# An antibody Fv against a stress-response A/B barrel protein

The target is a stress-response A/B barrel domain-containing protein from Rubrobacteraceae.

Target sequence (residues written without a prefix): MVDHLVLFTVKGDARAEDVEDLLASLQGLKKEIPDVIDLSVGENFSERAQGYTHGLFARFRTVDDLRSYISHPEHLAVVEKLDALTTGRLVVDYDHEL

Starting Fv (heavy chain H: and light chain L:, each numbered sequentially): VH: EVQLQESGPGLAKPSQTLSLTCSVTGSSITRGAWNWIRKFPGNKLEYMGYIRSGGITQYNPSLKSQISITRDTSKNHYYLQLNSVTTEDTATYYCARLLFYRRSFFVWGTGTTVTVSS VL: DIVLTQSPASLPVSLGQRATISCRASKSLLLNGNNILHWYQQKPGQPPKPLIYLASYLESGVPARFSGSGSGTDFTLNIHPVEEEDAATYYCQHFLEGQVTFGGGTKLEIK

Co-folded model of the target and the binder:
């Protein structure tokens, strides 16, 4: 199993409606990309955030499935929205047997 | 477009439980934080509490013994219950959506006025 | 508890002039490089309208004659030039340390 964790920071001047559309588009990738075992995205409610406003979790069976997800046309379309609305992101990918 | 609308009795008697409903359209209440705020006749605003994803609540400590916030995700409604009301609970009650990443209220309902008198 | 103190409580102003509203916090509102201080406008018979968030960002559709400034504990809402439609009560708000608190409000009146 491979877990894909993404922390991202929404731009201060991003319109709330556009951020809501981005979150809906990210959540929709679970249905649109068969390799995704599970996916969640949400607002960071911690005060220990280090400037990250949101988090995404996704799970895959293999690293090759993660690579296929990253290059998938539906994912690339949502990444364009993400790039337009965020100042940066941090990615952690790790293996596990759970 | 997200819209919130409060409904309630308009009038309550002291010692009763006040029950209000917030009806939400344009967004699912399973995402984000959904709040109650009231405005007293002196134009002072008081934050009352929220319900967020997973049904997790947080209340203003001054109301902790009286307040309960619940939800019905199938109706996309959330509720305020305020026990043992007094005339000091006379206010206009608002529901509102909090954006956690900004920690600000993005959308407010139109408000419902409740008068507590005998 | 973090206290917000707004001043003045009432602000009479002539059309075309500058209105300046103060909000002071008992503790710094700075969190992760952002000032967690927001402004709302409320007209009689209407709900509060979001105006400015994170001290200085204007909400969508808010006229450029509104501006917010300040950092840490001292914050200001400016309206210049003041127009007839700006007659309202203005509130500041924070959300830190598990607390959401509003200022006492400032009633702006057109002379």
């Amino acid at each position: 199993m491979v877990d894909h964790l993404v922390l991202f920071t929404v731009k201060g001047d991003a319109r709330a409606e556009d951020v809501e559309d981005l979150l809906a588009s990210l959540q929709g990738l679970k249905k649109e990309i068969p390799d995704v075992i599970d996916l969640s995205v949400g607002e960071n409610f911690s005060e220990r955030a280090q400037g990250y406003t949101h988090g995404l979790f996704a799970r895959f069976r293999t690293v090759d499935d993660l690579r296929s997800y990253i290059s998938h046309p539906e994912h690339l379309a949502v990444v364009e929205k993400l790039d337009a609305l965020t100042t940066g992101r941090l990615v952690v990918d790790y293996d596990h047997e759970l | 477009e997200v819209q919130l609308q409060e409904s309630g009795p308009g009038l309550a008697k002291p010692s009763q439980t006040l029950s209000l409903t917030c009806s939400v359209t344009g967004s699912s209440i399973t995402r984000g934080a959904w709040n109650w705020i009231r405005k007293f006749p002196g134009n002072k605003l008081e934050y009352m509490g929220y319900i967020r994803s997973g049904g997790i609540t947080q209340y203003n400590p001054s109301l902790k013994s009286q307040i309960s916030i619940t939800r019905d995700t199938s109706k996309n409604h959330y509720y305020l219950q305020l026990n043992s009301v007094t005339t000091e609970d006379t206010a206009t009650y608002y529901c509102a959506r909090l954006l956690f990443y900004r920690r600000s209220f993005f959308v407010w309902g139109t408000g419902t006025t409740v008068t507590v008198s005998s | 508890d973090i206290v917000l103190t707004q001043s003045p409580a009432s602000l009479p102003v002539s059309l075309g002039q500058r209105a300046t509203i103060s909000c002071r916090a008992s503790k710094s509102l700075l969190l992760n490089g952002n000032n967690i201080l927001h402004w709302y406008q409320q007209k009689p018979g209407q709900p509060p309208k979001p105006l400015i968030y994170l001290a200085s960002y204007l909400e969508s559709g808010v006229p450029a004659r509104f501006s917010g400034s300040g950092s840490g504990t001292d914050f200001t809402l400016n309206i210049h030039p003041v127009e007839e439609e700006d007659a309202a009560t203005y509130y500041c708000q924070h959300f830190l340390e598990g607390q959401v608190t509003f200022g006492g409000g400032t009633k702006l009146e057109i002379k």

All structures and binding effects described here are predictions, not experimental findings.

## The heavy chain around E20, E43 and F45

The first mutant is H:R52Y, in CDR-H2, where the arginine rests against the target's F45. Relative to the baseline, which is the best design so far, the predicted effect is negative. Tyrosine still meets F45, but H:R103 loses its hydrogen bond to the F45 backbone, so the ring may disturb the neighboring loop.

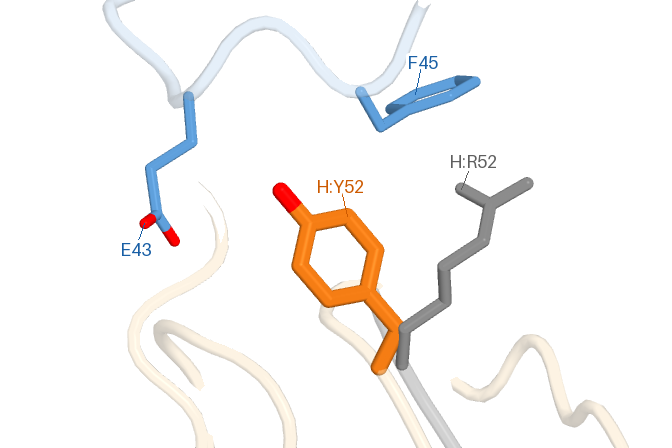
H:R52Y near E43 and F45, with the old side chain in gray, the new one in orange and target residues in blue. Throughout, dashed lines are the polar contacts of just the one model drawn; the text goes by what most predictions agree on, which may be fewer bonds.

H:R97H replaces a CDR-H3 arginine that forms a salt bridge with E20, on a target helix. The mutation is predicted to be tolerated, with no gain, so the baseline stays. The shorter histidine makes no lasting contact. This bridge seems dispensable, perhaps because H:R31 also pairs with E20 in the baseline.

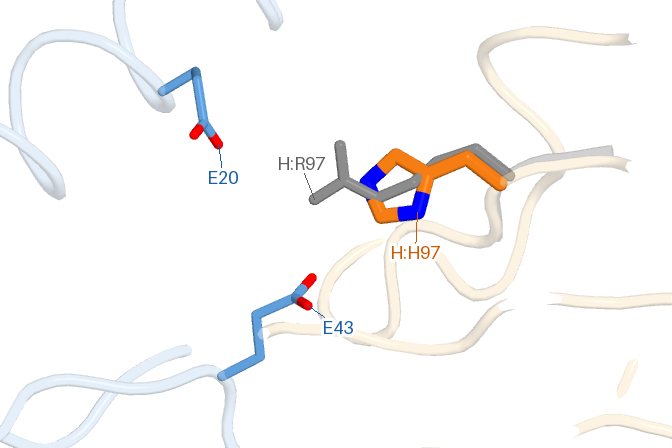
H:R97H shown with E20 and E43.

The next mutant combines H:G32N, H:R52W, L:S60E and L:L96G. In the baseline, H:G32 grazes E43, H:R52 lies against F45, L:S60 hydrogen-bonds to R15 and L:L96 brushes E47. The set is predicted to be damaging. H:N32 hydrogen-bonds to E43, H:W52 covers E43 and F45, L:E60 forms a salt bridge with R15, and H:Y101 reaches V10. However, L:G96 makes no contact, L:L31 and L:E97 let go of E47, and the H:R103 bond to F45 disappears again. The weakened hold on the F45–E47 loop may outweigh the additions, though no single mutation can be blamed.

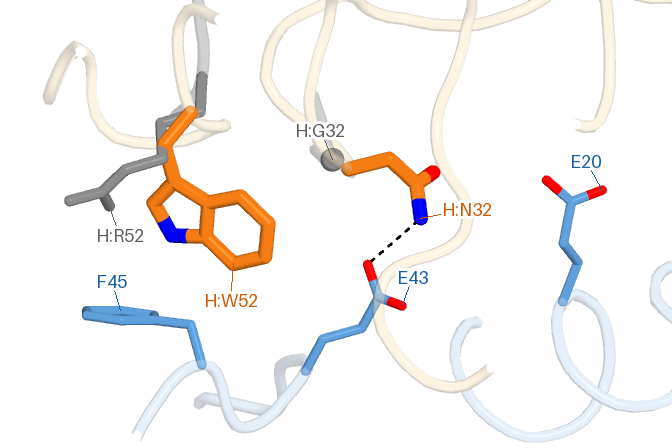
H:R52W and H:G32N shown with E20, E43 and F45.

H:R102D reverses the charge of a CDR-H3 residue that only skims A16. The predicted effect is strongly negative, and the mutant cannot be placed on the target with confidence. So faint a contact does not explain this. The arginine may support the loop's shape, or an aspartate may be repelled by this glutamate-rich surface.

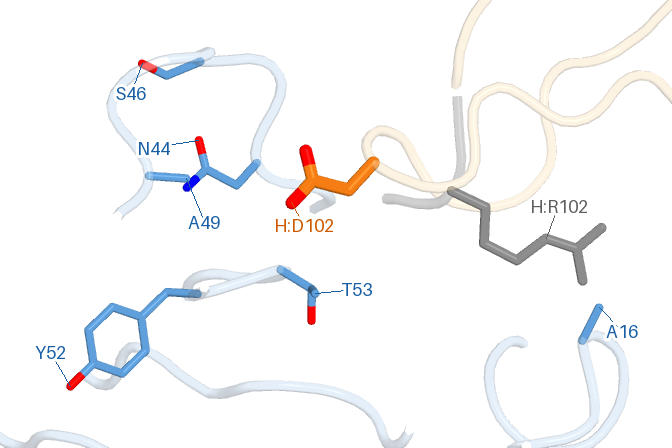
H:R102D, laid onto the baseline's pose, with A16, N44, S46, A49, Y52 and T53.

## The light chain at the G12–D13 loop

L:Y53D alters a framework tyrosine that hydrogen-bonds to the backbone of G12. It is predicted to be damaging. Aspartate has no stable contact with the target, probably being too short to reach G12, and it brings a negative charge toward a loop that already carries D13.

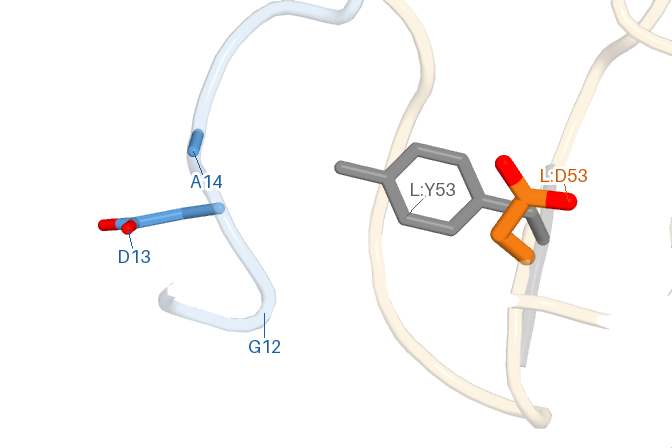
L:Y53D shown with G12, D13 and A14.

In CDR-L2, L:Y57M replaces a ring that lies across G12 and D13. Here too the predicted effect is negative. Methionine keeps only the D13 contact. Glycine leaves its backbone exposed, and a flat ring likely covers that surface better than a flexible chain does.

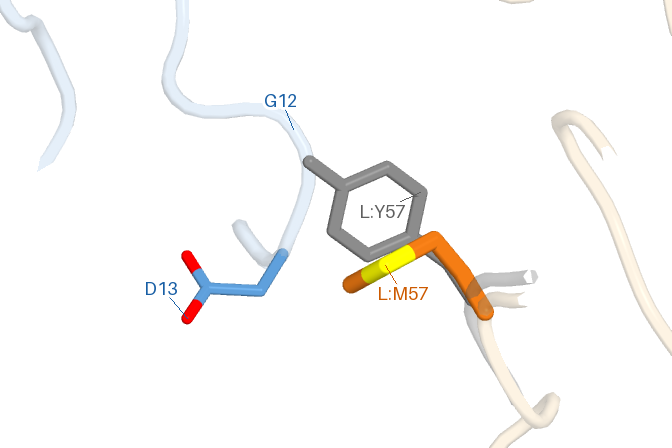
L:Y57M shown with G12 and D13.

## CDR-H3 beside the helix

H:L99G removes a side chain in marginal contact with A16, E20 and E43. The mutation is predicted to be severely damaging, and no reliable binding arrangement emerges. The leucine's contacts seem too light to account for this. More likely it braces CDR-H3, which glycine would leave both hollow and more flexible.

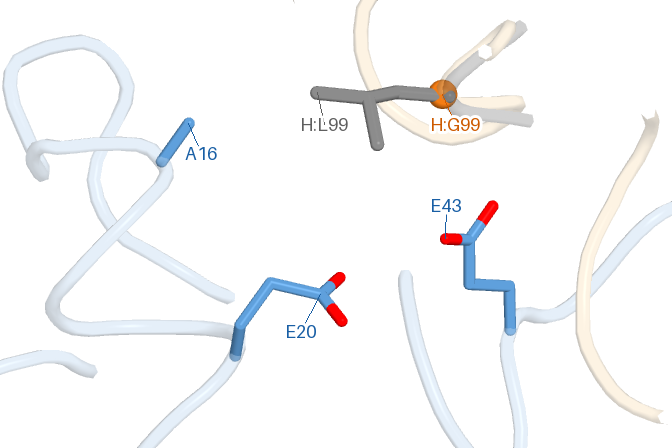
H:L99G shown with A16, E20 and E43.

## Around the E47–G51 loop

H:R31Q, L:N32Y, L:Y53V and L:Y57L are made together. H:R31 pairs with E20, while L:N32, in CDR-L1, hydrogen-bonds to the E47 backbone and leans on Q50. The two tyrosines hold the G12–D13 loop. The combined predicted effect is negative. H:Q31 merely grazes Q27, L:Y32 keeps Q50 without the hydrogen bond, L:V53 loses contact and L:L57 retains only G12. H:Y101 trades its packing against E43 for V10, and L:L31 leaves E47. The loss of several polar contacts is a plausible cause, but their shares cannot be separated.

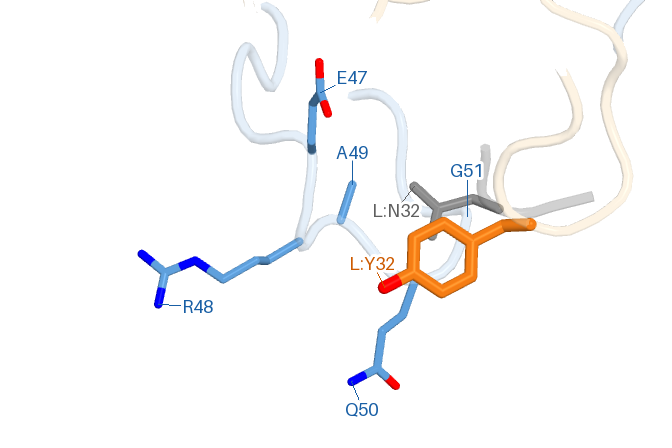
L:N32Y shown with E47, R48, A49, Q50 and G51.

L:N32D changes the same asparagine, with its E47 backbone bond and Q50 contact, on its own. It is predicted to be advantageous and becomes the baseline. Aspartate sits against Q50 and G51 and hydrogen-bonds to the backbone of both, while H:R102 gains a bond to the A14 backbone. A carboxylate is a good acceptor for backbone NH groups, which probably suits this bend in the loop.

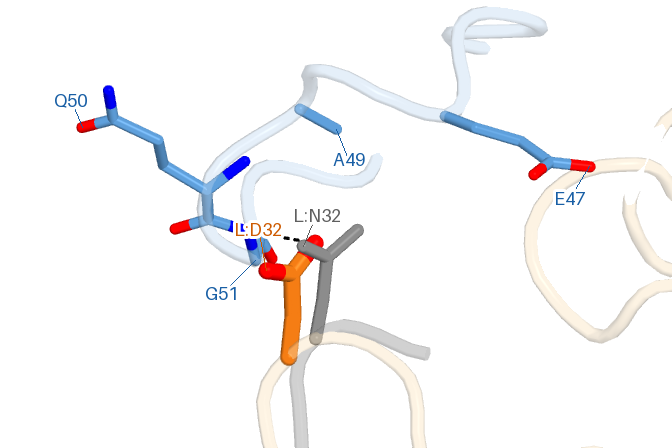
L:N32D shown with E47, A49, Q50 and G51.

L:E97N, in CDR-L3, changes a residue joined to E47 by a backbone hydrogen bond. The predicted effect is neutral, and the mutation is not kept. Asparagine preserves the bond, as expected if the side chain contributes little to it.

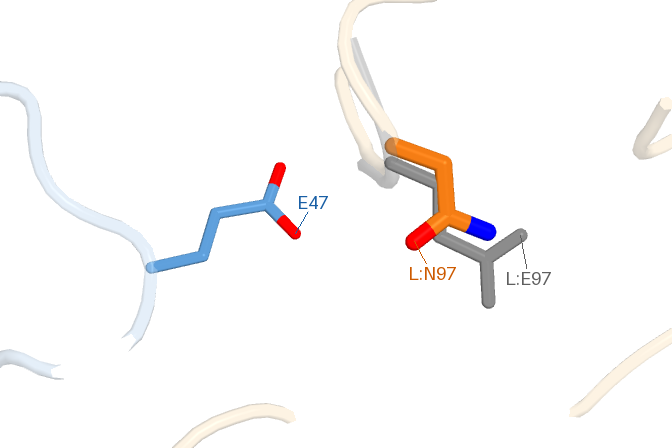
L:E97N shown with E47.

## The R15–E20 stretch and the E47 contact

H:F106W enlarges a CDR-H3 ring that, in the current baseline, touches only A16. The predicted effect is positive, and the baseline takes on the tryptophan. It spreads across A16, E17 and E20. The small alanine likely leaves room for a broad ring to lie along the helix, against the nonpolar stems of the glutamates.

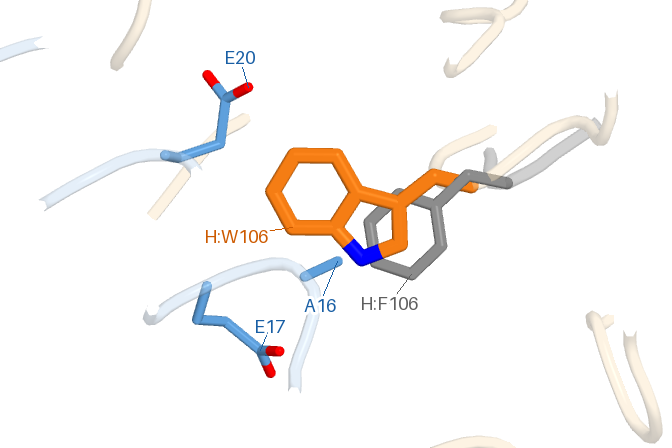
H:F106W shown with A16, E17 and E20.

L:S60D replaces the CDR-L2 serine that hydrogen-bonds to R15. It is predicted to be tolerated, without improving the baseline, which keeps serine. Aspartate nestles against R15 and forms a salt bridge, but also comes close to E17. Attraction and repulsion may roughly cancel.

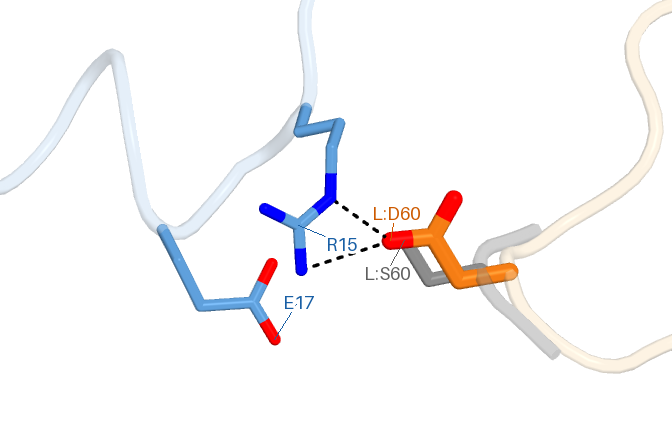
L:S60D shown with R15 and E17.

L:E97N is tried again, now alongside H:W106, with the glutamate still making its backbone bond to E47. Once more it is predicted to be tolerated and is left out. The bond survives, again suggesting that this side chain matters little.

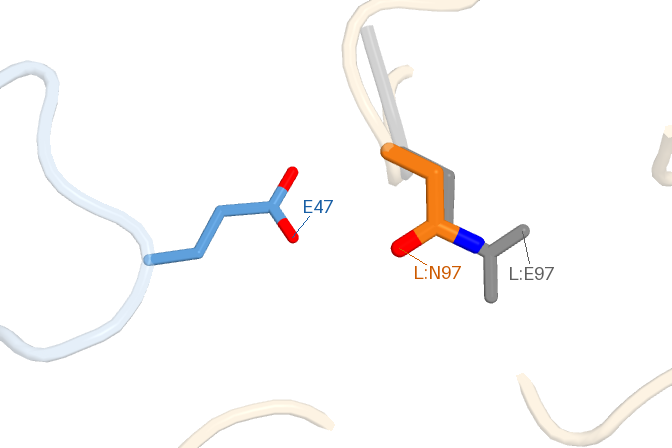
L:E97N in the H:W106 background, shown with E47.

L:S60G strips away the serine side chain that bonds to R15. Predicted binding is essentially unchanged, so serine remains. Glycine has no persistent target contact. Together with the aspartate result, this suggests that the link to R15 contributes little.

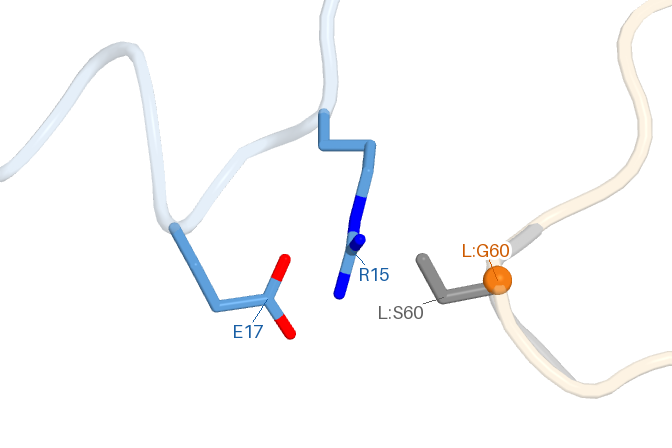
L:S60G shown with R15 and E17.

## The aromatic contacts of both chains

Another mutant carries H:W106H, L:Y53G, L:L58I and L:E59M. The tryptophan covers A16, E17 and E20, the tyrosine bonds to G12, and the other two residues lie clear of the target. The predicted effect is strongly negative. Histidine reaches only A16, and none of the new light-chain residues engages the target. Shrinking both aromatic anchors at once is the likely cost, although the mutations at L:58 and L:59 are not tested separately.

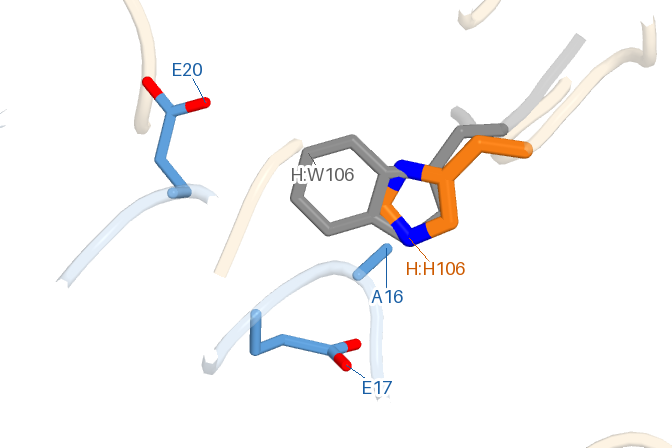
H:W106H shown with A16, E17 and E20.

L:Y53F removes just the hydroxyl from the tyrosine that bonds to the G12 backbone. Even this is predicted to be damaging. Phenylalanine only brushes G12 and A14. Since neither a bare ring nor a short polar side chain substitutes, the position appears to need a hydrogen-bond donor with tyrosine's reach.

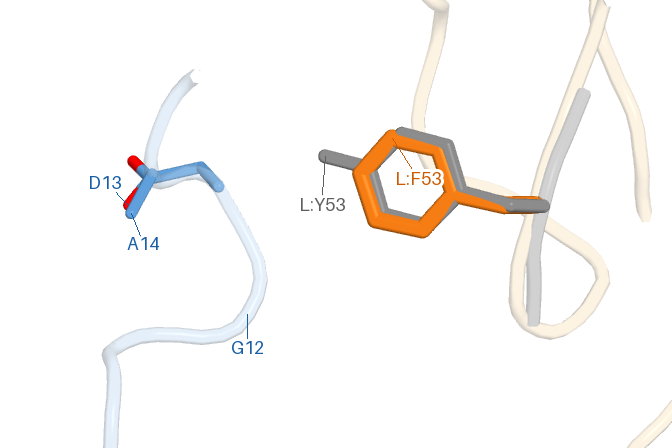
L:Y53F shown with G12, D13 and A14.

H:R103Y, L:L31F, L:Y53L and L:Y57W form the next mutant. In the baseline, H:R103 bonds to the F45 and S46 backbone and lies along E47 in a salt bridge. L:L31 also touches E47, and the tyrosines hold G12 and D13. The combination is predicted to be severely damaging. L:F31 and L:W57 preserve their predecessors' contacts, but H:Y103 and L:L53 make none. H:Y101 loses V19 and its backbone bond to E43, and L:D32 no longer rests against Q50, although H:R31 regains a bridge to E20 that the baseline lacks. Losing the polar anchors at H:103 and L:53 probably matters most, though the arginine is never changed alone.

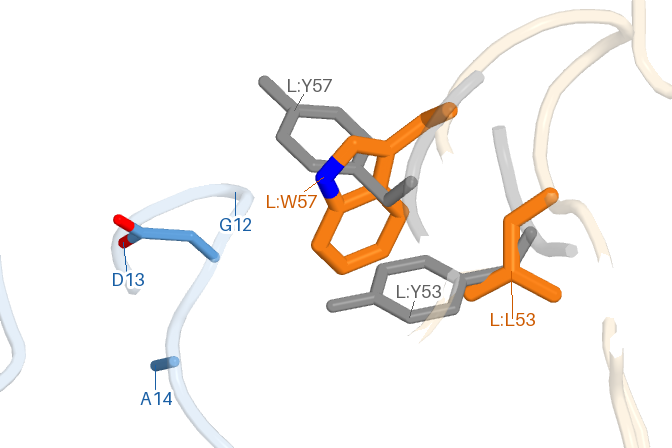
L:Y57W and L:Y53L shown with G12, D13 and A14.

H:F100W is then combined with L:L30S, L:N34R and L:S60D. H:F100, in CDR-H3, lies against E43 and F45 and makes a backbone hydrogen bond to E43. L:L30 and L:N34 have no regular target contact, and L:S60 bonds to R15. This set is predicted to be advantageous and becomes the baseline. H:W100 keeps the phenylalanine's contacts, L:S30 stays clear, and L:R34 lightly touches T9, V10 and T53. L:D60 again pairs with R15 near E17. Meanwhile, backbone bonds from H:Y101 to E43 and from H:R103 to S46 are lost. The contacts do not clearly explain the gain. L:S60D was neutral alone, so the larger ring or the added positive charge may contribute, but neither is isolated.

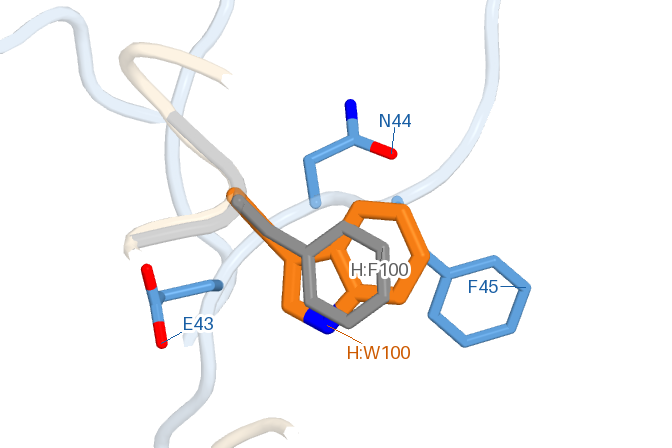
H:F100W shown with E43, N44 and F45.

## What the target wants from a binder

The best design carries H:F100W, H:F106W, L:L30S, L:N32D, L:N34R and L:S60D. It is predicted to be much better than the starting Fv, with a confidently modelled interface.

Final sequence: VH: EVQLQESGPGLAKPSQTLSLTCSVTGSSITRGAWNWIRKFPGNKLEYMGYIRSGGITQYNPSLKSQISITRDTSKNHYYLQLNSVTTEDTATYYCARLLWYRRSFWVWGTGTTVTVSS VL: DIVLTQSPASLPVSLGQRATISCRASKSLSLDGRNILHWYQQKPGQPPKPLIYLASYLEDGVPARFSGSGSGTDFTLNIHPVEEEDAATYYCQHFLEGQVTFGGGTKLEIK

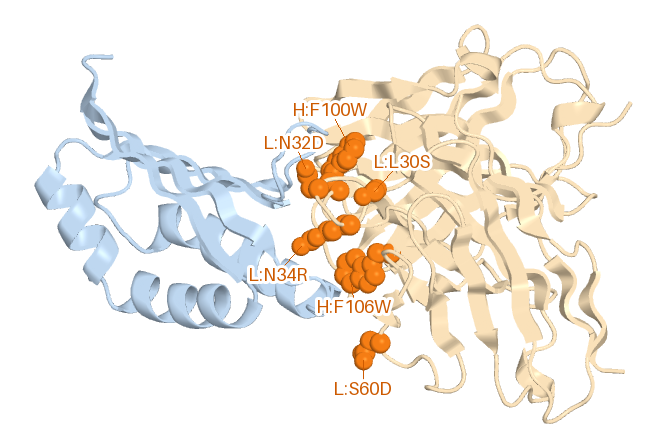
The final complex, with the target in pale blue, the binder in pale orange and side chains that differ from the start as orange spheres.

The predictions favor a CDR-H3 built from large aromatic and positively charged residues. Tryptophan at H:106 covers the helix at A16, E17 and E20, and an aromatic at H:100 lies over E43 and F45. H:Y101, never mutated here, sits among V10, V19, E43, T53 and H54. H:R103 grips E47 and the F45 backbone, with H:R52 beside F45. H:L99 and H:R102 are worth keeping despite their sparse direct contacts.

On the light chain, the predictions favor side chains that engage the exposed backbone of the target's loops: aspartate at L:32 for Q50 and G51, tyrosine at L:53 for its hydroxyl bond to G12, and a ring at L:57 across G12 and D13. H:97, L:60 and L:97 accept the single substitutions tried, and neither adding a salt bridge at L:60 nor removing one at H:97 makes a clear predicted difference.

The changes to avoid, by these predictions, are glycine at H:99, a negative charge at H:102, an aromatic at H:52, a smaller ring at H:106 and any loss of the tyrosine at L:53.